# Nanobody design against an Acidobacteriota glutaredoxin-like protein

Target, a glutaredoxin-like protein from Acidobacteriota (possibly one domain of it): MEVKVYGTSWCEDTQRTLKQLSGFGVAYEYIDIEQDTEAARWVREQNGGKQRTPTLEVGGQILSVPDEEELESVLREKGFMA

Starting nanobody, numbered sequentially along the chain: QVQLQESGGGLVQAGGSLRLSCAASGRSLSDLNTAWFRQTPGKEREFVAAILAVVDIELYADSVKGRLTISRGNAKNTVSLQMNVLKPDDTAVYYCAAYDGRSSGGFQYWGQGTQVTVSS

Backbone model:
Amino acid sequence: MEVKVYGTSWCEDTQRTLKQLSGFGVAYEYIDIEQDTEAARWVREQNGGKQRTPTLEVGGQILSVPDEEELESVLREKGFMA
Amino acid sequence: QVQLQESGGGLVQAGGSLRLSCAASGRSLSDLNTAWFRQTPGKEREFVAAILAVVDIELYADSVKGRLTISRGNAKNTVSLQMNVLKPDDTAVYYCAAYDGRSSGGFQYWGQGTQVTVSS
């Protein structure tokens, strides 16, 4: 079970999500899609061909540009936080 | 086996500055996501700041944004937290923690903590 964040360092939504995860005390893998063309393609596949960031994988569930409430809810459901 | 040790805590007057340091042995912090947390008695541990491995993205809690700076000192295998314009509310035990982002185990390594006390 893992949490992965696909994004770019210049994307404000990506940085906000990383801050939220860190604030929850959740460990995650950050994948920079500017440095990984296969990951960038995968992100487009999850988003109808669009490069939407951040895209997360939380215990196998895909989240595209989630707000804090949605992110927290999925994290609790998947057992990453209490 | 990774061991983390914080240093730099102490007593300081409000408006003052401190520089905390987290030194690692056993593994390079350049390969680890490293974070600072703080805790006061009777409250939950609070995220303060983090620096991500490789890309060096810096993240800050809203309560400290603009006053604290996290940085990496690869030559000394350290991560530092420069704390400016300190307030009594910053009084806490500060913990350094780290994890390998490719691992699914949460924060794997923790220091013992260093006390920061800000007097009015």

Nothing was measured in the lab: every structure was predicted, and every effect was judged by a computed score for the interface.

## Trial 1: Ser104→Ile and Phe107→Thr

Ser104→Ile with Phe107→Thr, both in CDR3, was predicted to weaken binding greatly relative to the starting design, which served as the template. Ser104 had grazed the target's Met1 and Glu2, while Phe107 had rested on its Gly25. The variant could not be placed reliably on the target. Either the added bulk at 104 or the missing ring at 107 could have been responsible.

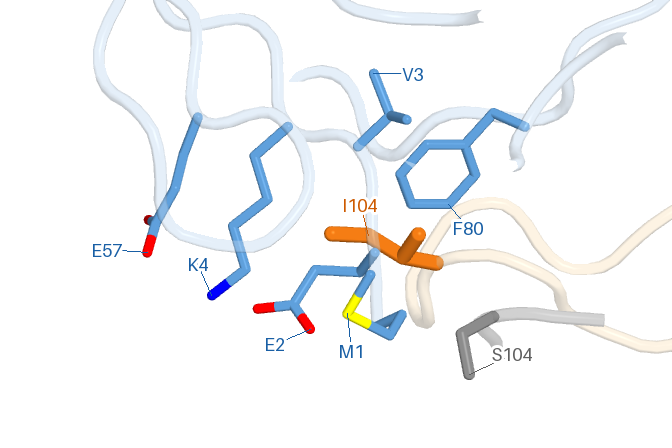
Ser104→Ile laid onto the earlier pose near target Met1, Glu2 and Lys4, with the old side chain gray, the new one orange and target residues blue. Only one of the repeated predictions is pictured each time, with dashes for its possible hydrogen bonds; the description keeps to bonds found in a majority of the models.

## Trial 2: Leu59→Phe

Leu59→Phe in CDR2 was far inferior by the score. Leu59 had lain against Leu18 on a target helix, and with phenylalanine the pose became uncertain. Both side chains are hydrophobic, so the larger, rigid ring may have been a poor fit.

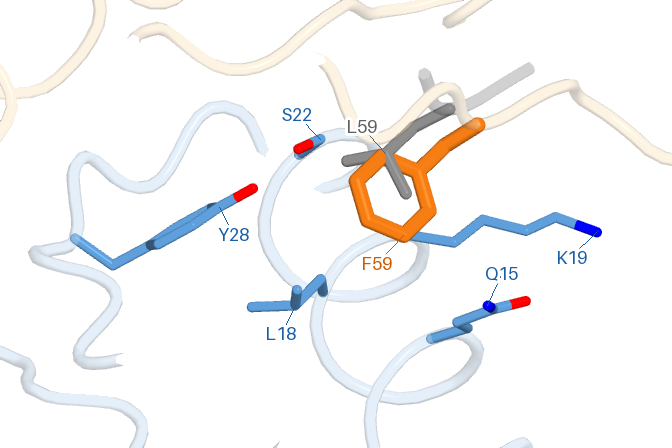
Leu59→Phe beside target Gln15, Leu18, Lys19 and Ser22.

## Trial 3: Arg102→Ser

The CDR3 change Arg102→Ser was predicted to impair binding severely. Arg102 had only brushed the target's Glu29, yet no dependable pose remained without it. So light a contact hardly explained the result, though attraction between the opposite charges may have mattered.

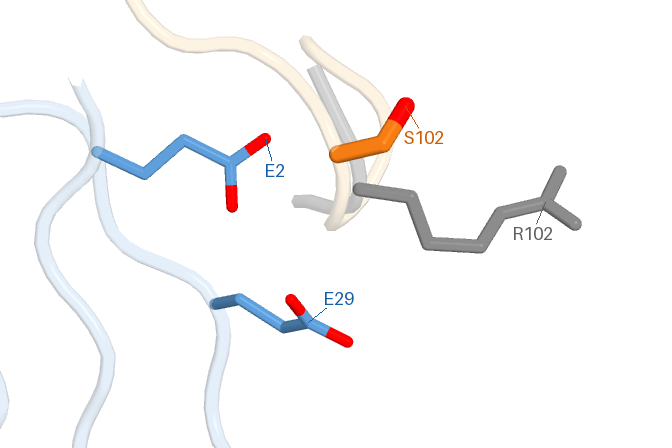
Arg102→Ser near target Glu2 and Glu29.

## Trial 4: Leu52→Ser and Gly101→Leu

Combining Leu52→Ser in CDR2 with Gly101→Leu in CDR3 gave a design far inferior by the score. Leu52 had nestled against the target's Tyr28 and Tyr30, and Gly101 had skimmed its Tyr28 and Glu29. The variant had no trustworthy pose. Serine offers little hydrophobic surface and leucine could have crowded CDR3, but the two effects were not separable.

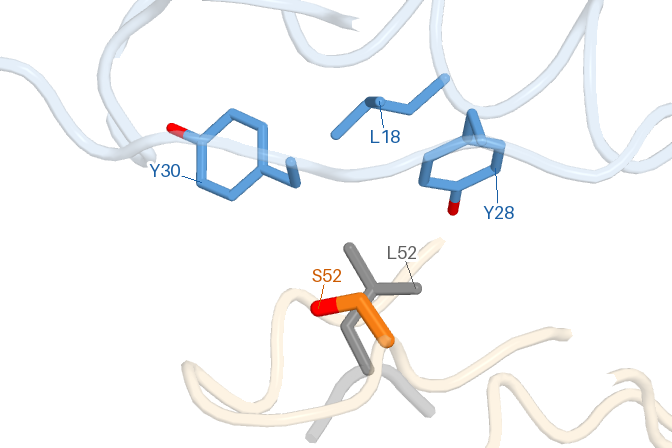
Leu52→Ser among target Leu18, Tyr28 and Tyr30.

## Trial 5: Tyr99→Leu

Predicted binding weakened sharply with Tyr99→Leu in CDR3. Tyr99 had covered the target's Ala27 and Tyr28 and formed a hydrogen bond to the Tyr28 backbone. Leucine has neither the ring nor a polar side-chain group, which may explain why the complex could no longer be modelled with confidence.

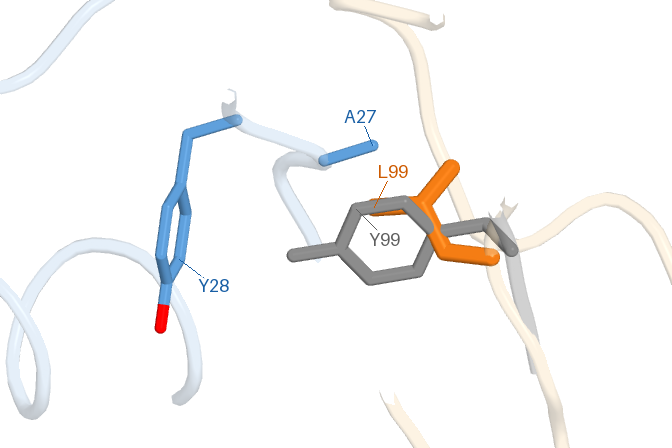
Tyr99→Leu laid onto the earlier pose beside target Ala27 and Tyr28.

## Trial 6: Leu52→Asn

Leu52→Asn was predicted to impair binding greatly. It put a polar amide where leucine had met the target's Tyr28 and Tyr30, and the pose became unreliable. Asparagine is close to leucine in size, suggesting that this aromatic patch needed a nonpolar partner.

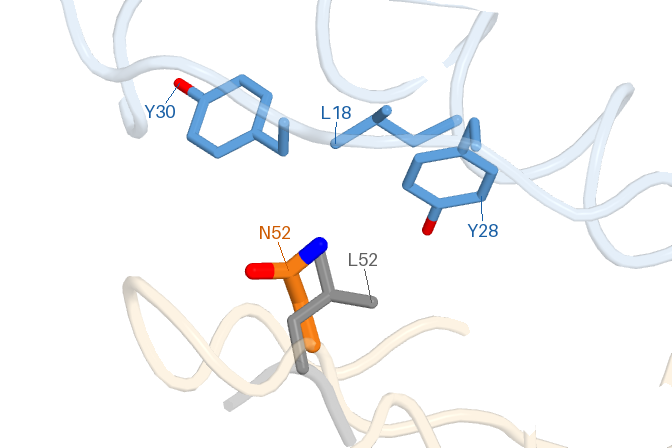
Leu52→Asn among target Leu18, Tyr28 and Tyr30.

## Trial 7: Gly101→Met and Arg102→Ala

Together, Gly101→Met and Arg102→Ala were inferior by the score. The original residues had lightly touched the target around Glu29, and the variant's placement was uncertain. Losing arginine had already been costly in trial 3, so methionine's own effect remained unknown.

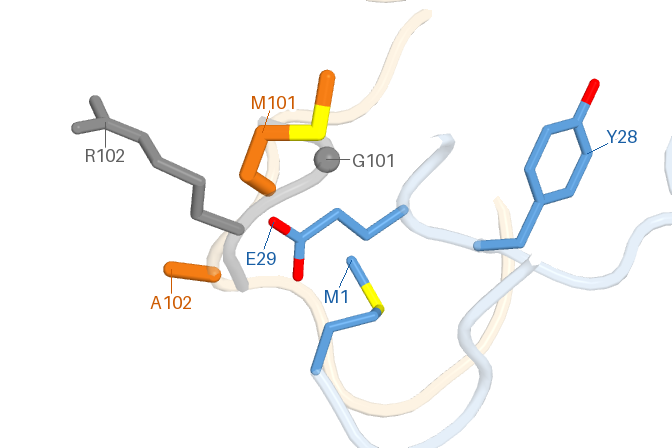
Gly101→Met and Arg102→Ala near target Met1, Tyr28 and Glu29.

## Trial 8: Ser104→Leu and Phe107→Gly

Ser104→Leu paired with Phe107→Gly was predicted to weaken binding drastically, and no convincing pose emerged. As in trial 1, a branched hydrophobic residue replaced the serine near the target's Met1 and Glu2, while the ring over its Gly25 disappeared. Neither change could be blamed alone.

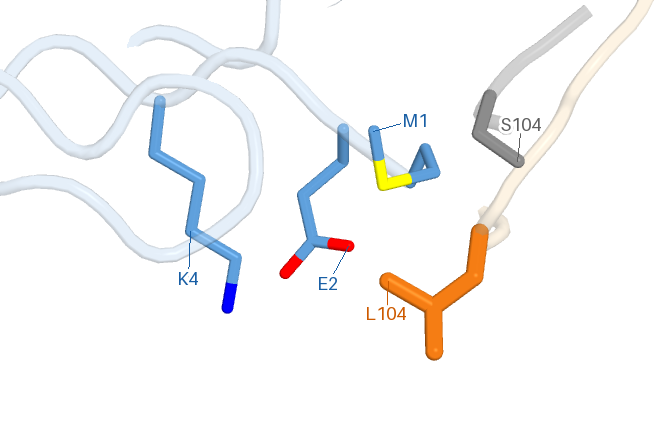
Ser104→Leu laid onto the earlier pose near target Met1, Glu2 and Lys4.

## Trial 9: Ser104→Val

On its own, Ser104→Val was far inferior by the score. Serine's faint contact with the target's Met1 and Glu2 did little to explain why the pose became unreliable. A branched side chain may have disturbed the shape of CDR3. If so, the changes at 104 could have accounted for trials 1 and 8 as well.

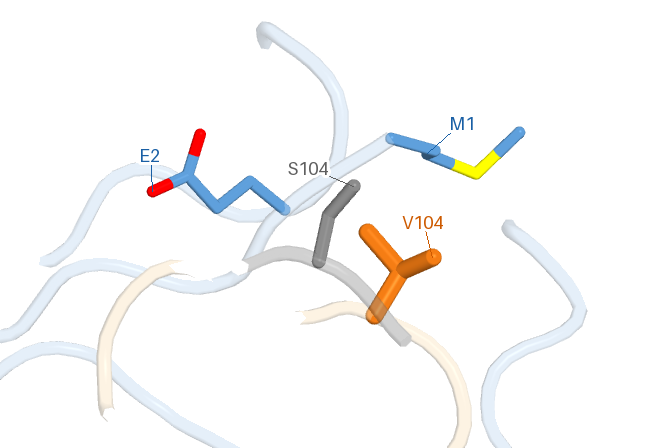
Ser104→Val near target Met1 and Glu2.

## Trial 10: Phe107→Tyr

Phe107→Tyr was predicted to improve binding. Phenylalanine had sat against the target's Gly25, whereas tyrosine only grazed Gly25 and Ala27, so the contacts did not account for the gain. Tyrosine keeps the ring and adds a hydroxyl, which may have suited a partly exposed position. This variant became the template.

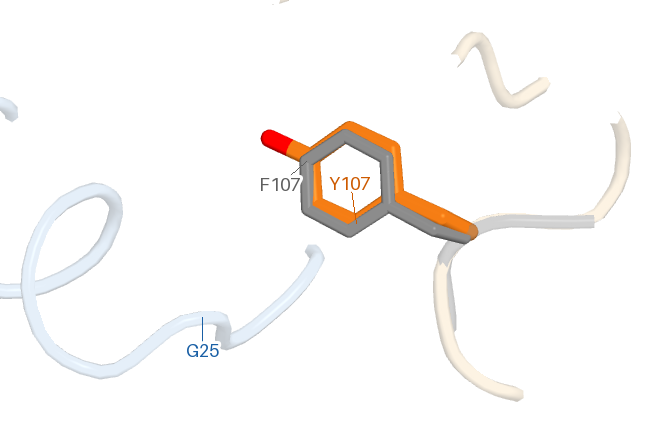
Phe107→Tyr beside target Gly25.

## Trial 11: Val55→Leu

Val55→Leu in CDR2 was superior to the template by the score. In the template, Val55 lay against the target's Asp32, and leucine kept that contact. Elsewhere, the nanobody's Asn33 in CDR1 gained a hydrogen bond to the target's Tyr28 backbone, while its Ile57 lost contact with target Leu18. The longer side chain may have seated the nanobody a little differently. Leu55 joined Tyr107 in the template.

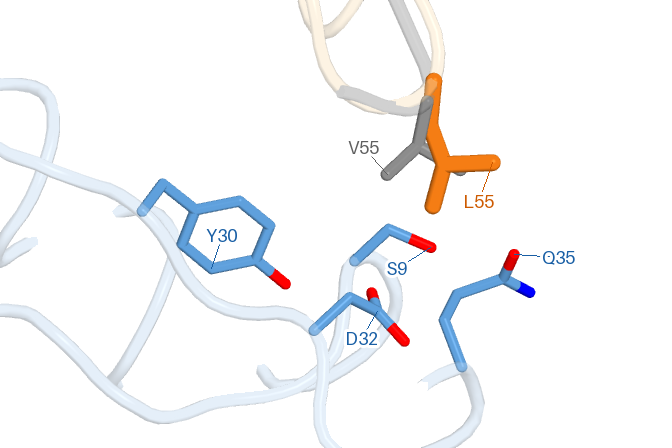
Val55→Leu near target Ser9, Tyr30, Asp32 and Gln35.

## Trial 12: Gly101→Pro and Ser104→Pro

Gly101→Pro together with Ser104→Pro was predicted to strengthen binding. Where glycine had merely skimmed the target's Tyr28 and Glu29, Pro101 rested against Glu29. Pro104, like serine, only brushed the target's Met1 and Glu2. Proline restricts the backbone, so the pair may have held CDR3 in a suitable shape, though neither change was tested alone. Both were carried into the template.

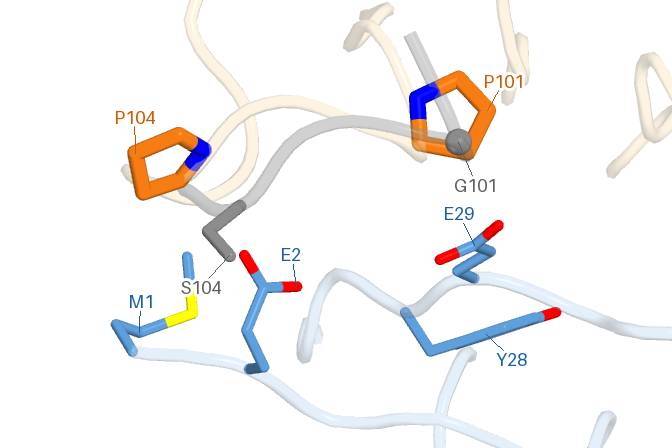
Gly101→Pro and Ser104→Pro near target Met1, Glu2, Tyr28 and Glu29.

## Trial 13: Val54→Met and Gly105→Leu

Val54→Met in CDR2 with Gly105→Leu in CDR3 was predicted to impair binding severely. Val54 had leaned on the target's Tyr30, but methionine found no lasting contact, and position 105 had none before or after. The nanobody's Leu55, Tyr99 and Pro101 also lost their packing against target Gln35, Tyr28 and Glu29, respectively. Either change could have shifted the loops.

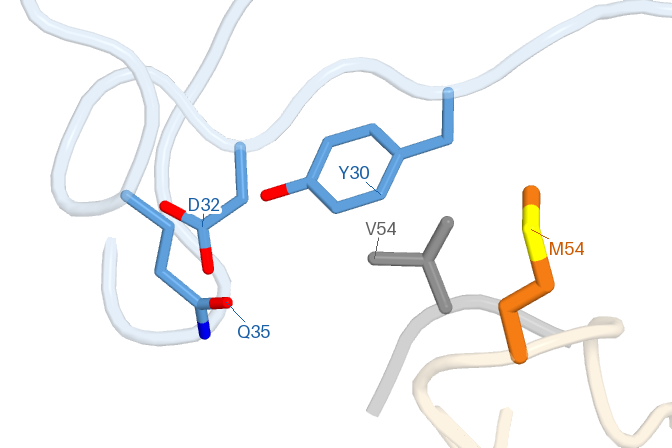
Val54→Met near target Tyr30, Asp32 and Gln35.

## Trial 14: Ile57→Val

Ile57→Val in CDR2 proved far inferior by the score. Isoleucine had reached both Ser9 and Tyr30 of the target, while valine reached only Tyr30. The missing methyl group probably left a gap next to Ser9.

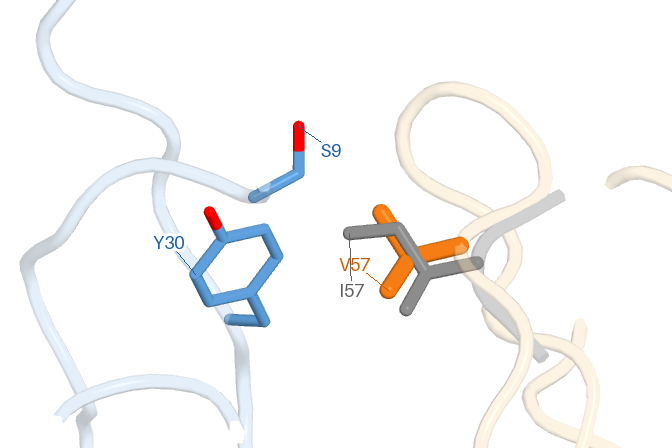
Ile57→Val beside target Ser9 and Tyr30.

## Trial 15: Val54→Ala

Val54→Ala was predicted to weaken binding. Alanine still met the target's Tyr30, but presumably covered less of it. Since the longer methionine had lost this contact in trial 13, the position may have depended on valine's compact, branched shape.

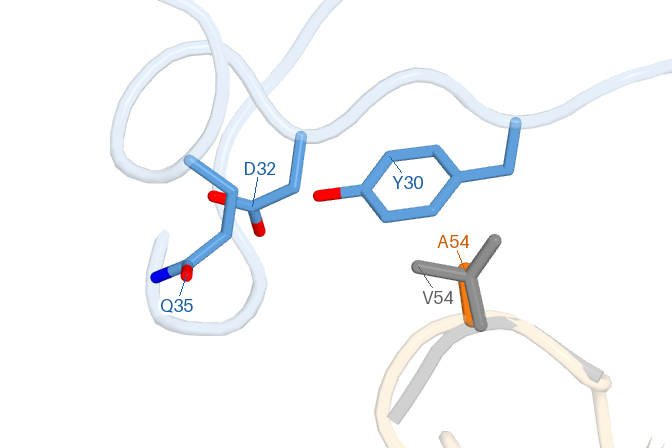
Val54→Ala near target Tyr30, Asp32 and Gln35.

## Trial 16: Leu55→Gly and Tyr99→Gln

With Leu55→Gly and Tyr99→Gln, predicted binding was heavily impaired. Glycine gave up leucine's contacts with the target's Asp32 and Gln35. Gln99 still touched target Ala27 but, although polar, kept neither the packing against Tyr28 nor the hydrogen bond to its backbone. A new contact between the nanobody's Leu52 and target Leu18 did not make up for these losses, and either change may have contributed.

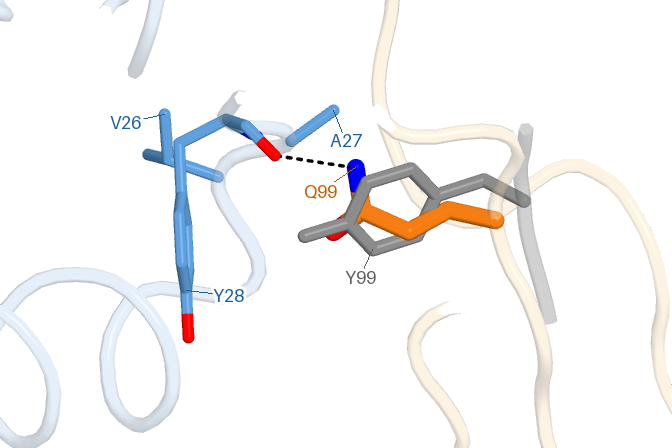
Tyr99→Gln beside target Val26, Ala27 and Tyr28.

## Trial 17: Val54→Leu and Tyr99→Leu

The pair Val54→Leu and Tyr99→Leu was far inferior by the score. Leu54 lost valine's contact with the target's Tyr30, and Leu99 retained only target Ala27. The nanobody's Asn33 lost its hydrogen bond to the target's Tyr28 backbone, and its Leu52 and Leu55 came away from target Tyr30 and Asp32. Tyr99→Leu had been costly alone in trial 5, so the share due to Leu54 was unclear.

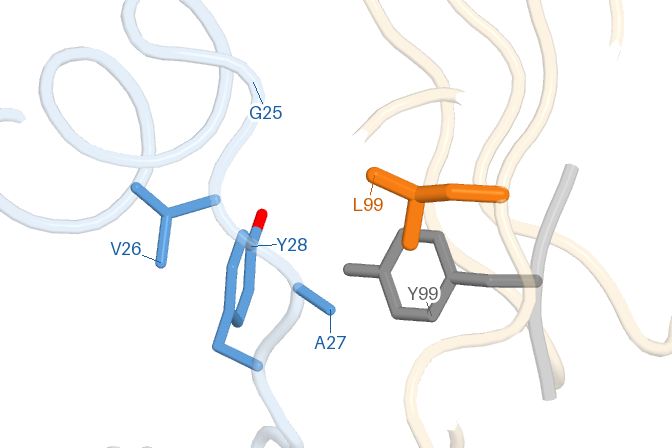
Tyr99→Leu beside target Gly25, Val26, Ala27 and Tyr28.

## Final design

The best design was the template from trial 12, carrying Val55→Leu, Gly101→Pro, Ser104→Pro and Phe107→Tyr. It was far superior to the starting design by the score, and its interface was predicted with confidence.

Final sequence: QVQLQESGGGLVQAGGSLRLSCAASGRSLSDLNTAWFRQTPGKEREFVAAILAVLDIELYADSVKGRLTISRGNAKNTVSLQMNVLKPDDTAVYYCAAYDPRSPGGYQYWGQGTQVTVSS

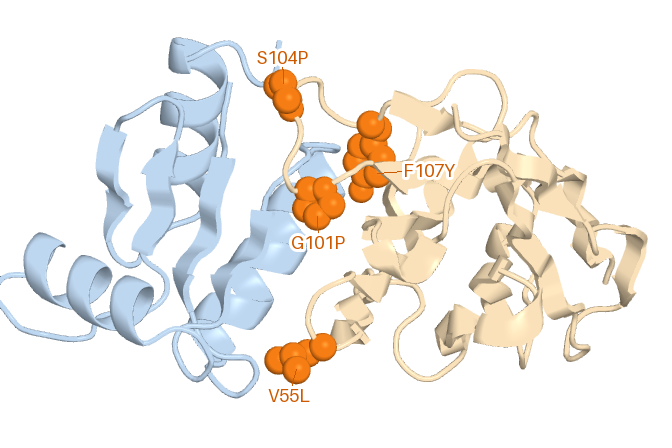
The final complex, with the target pale blue, the nanobody pale orange and the side chains that differ from the start as orange spheres.

## What the target wants from a binder

The predictions favored closely fitted hydrophobic side chains in CDR2: Leu52 against the target's Tyr28 and Tyr30, Val54 against Tyr30, Leu55 against Asp32 and Gln35, Ile57 against Ser9 and Tyr30, and Leu59 against Leu18. They also favored hydrogen bonds to the target's Tyr28 backbone, supplied by the nanobody's Asn33 and Tyr99, with the ring of Tyr99 covering target Ala27 and Tyr28.

In CDR3, the preferred combination was prolines at 101 and 104, arginine at 102 near the target's Glu29, and tyrosine at 107, which lay against target Gly25 in the final model. The framework added Phe47 against the target's Ser22 and Gly23, and a salt bridge from Asp62 to its Lys19, though neither position was varied.

The predictions argued against polar residues at nanobody position 52, shorter side chains at 54 and 57, phenylalanine at 59, valine at 104, and giving up Tyr99 or Arg102. Longer side chains at 54, leucine or isoleucine at 104, and loss of the ring at 107 also fared poorly, but were seen only alongside other changes.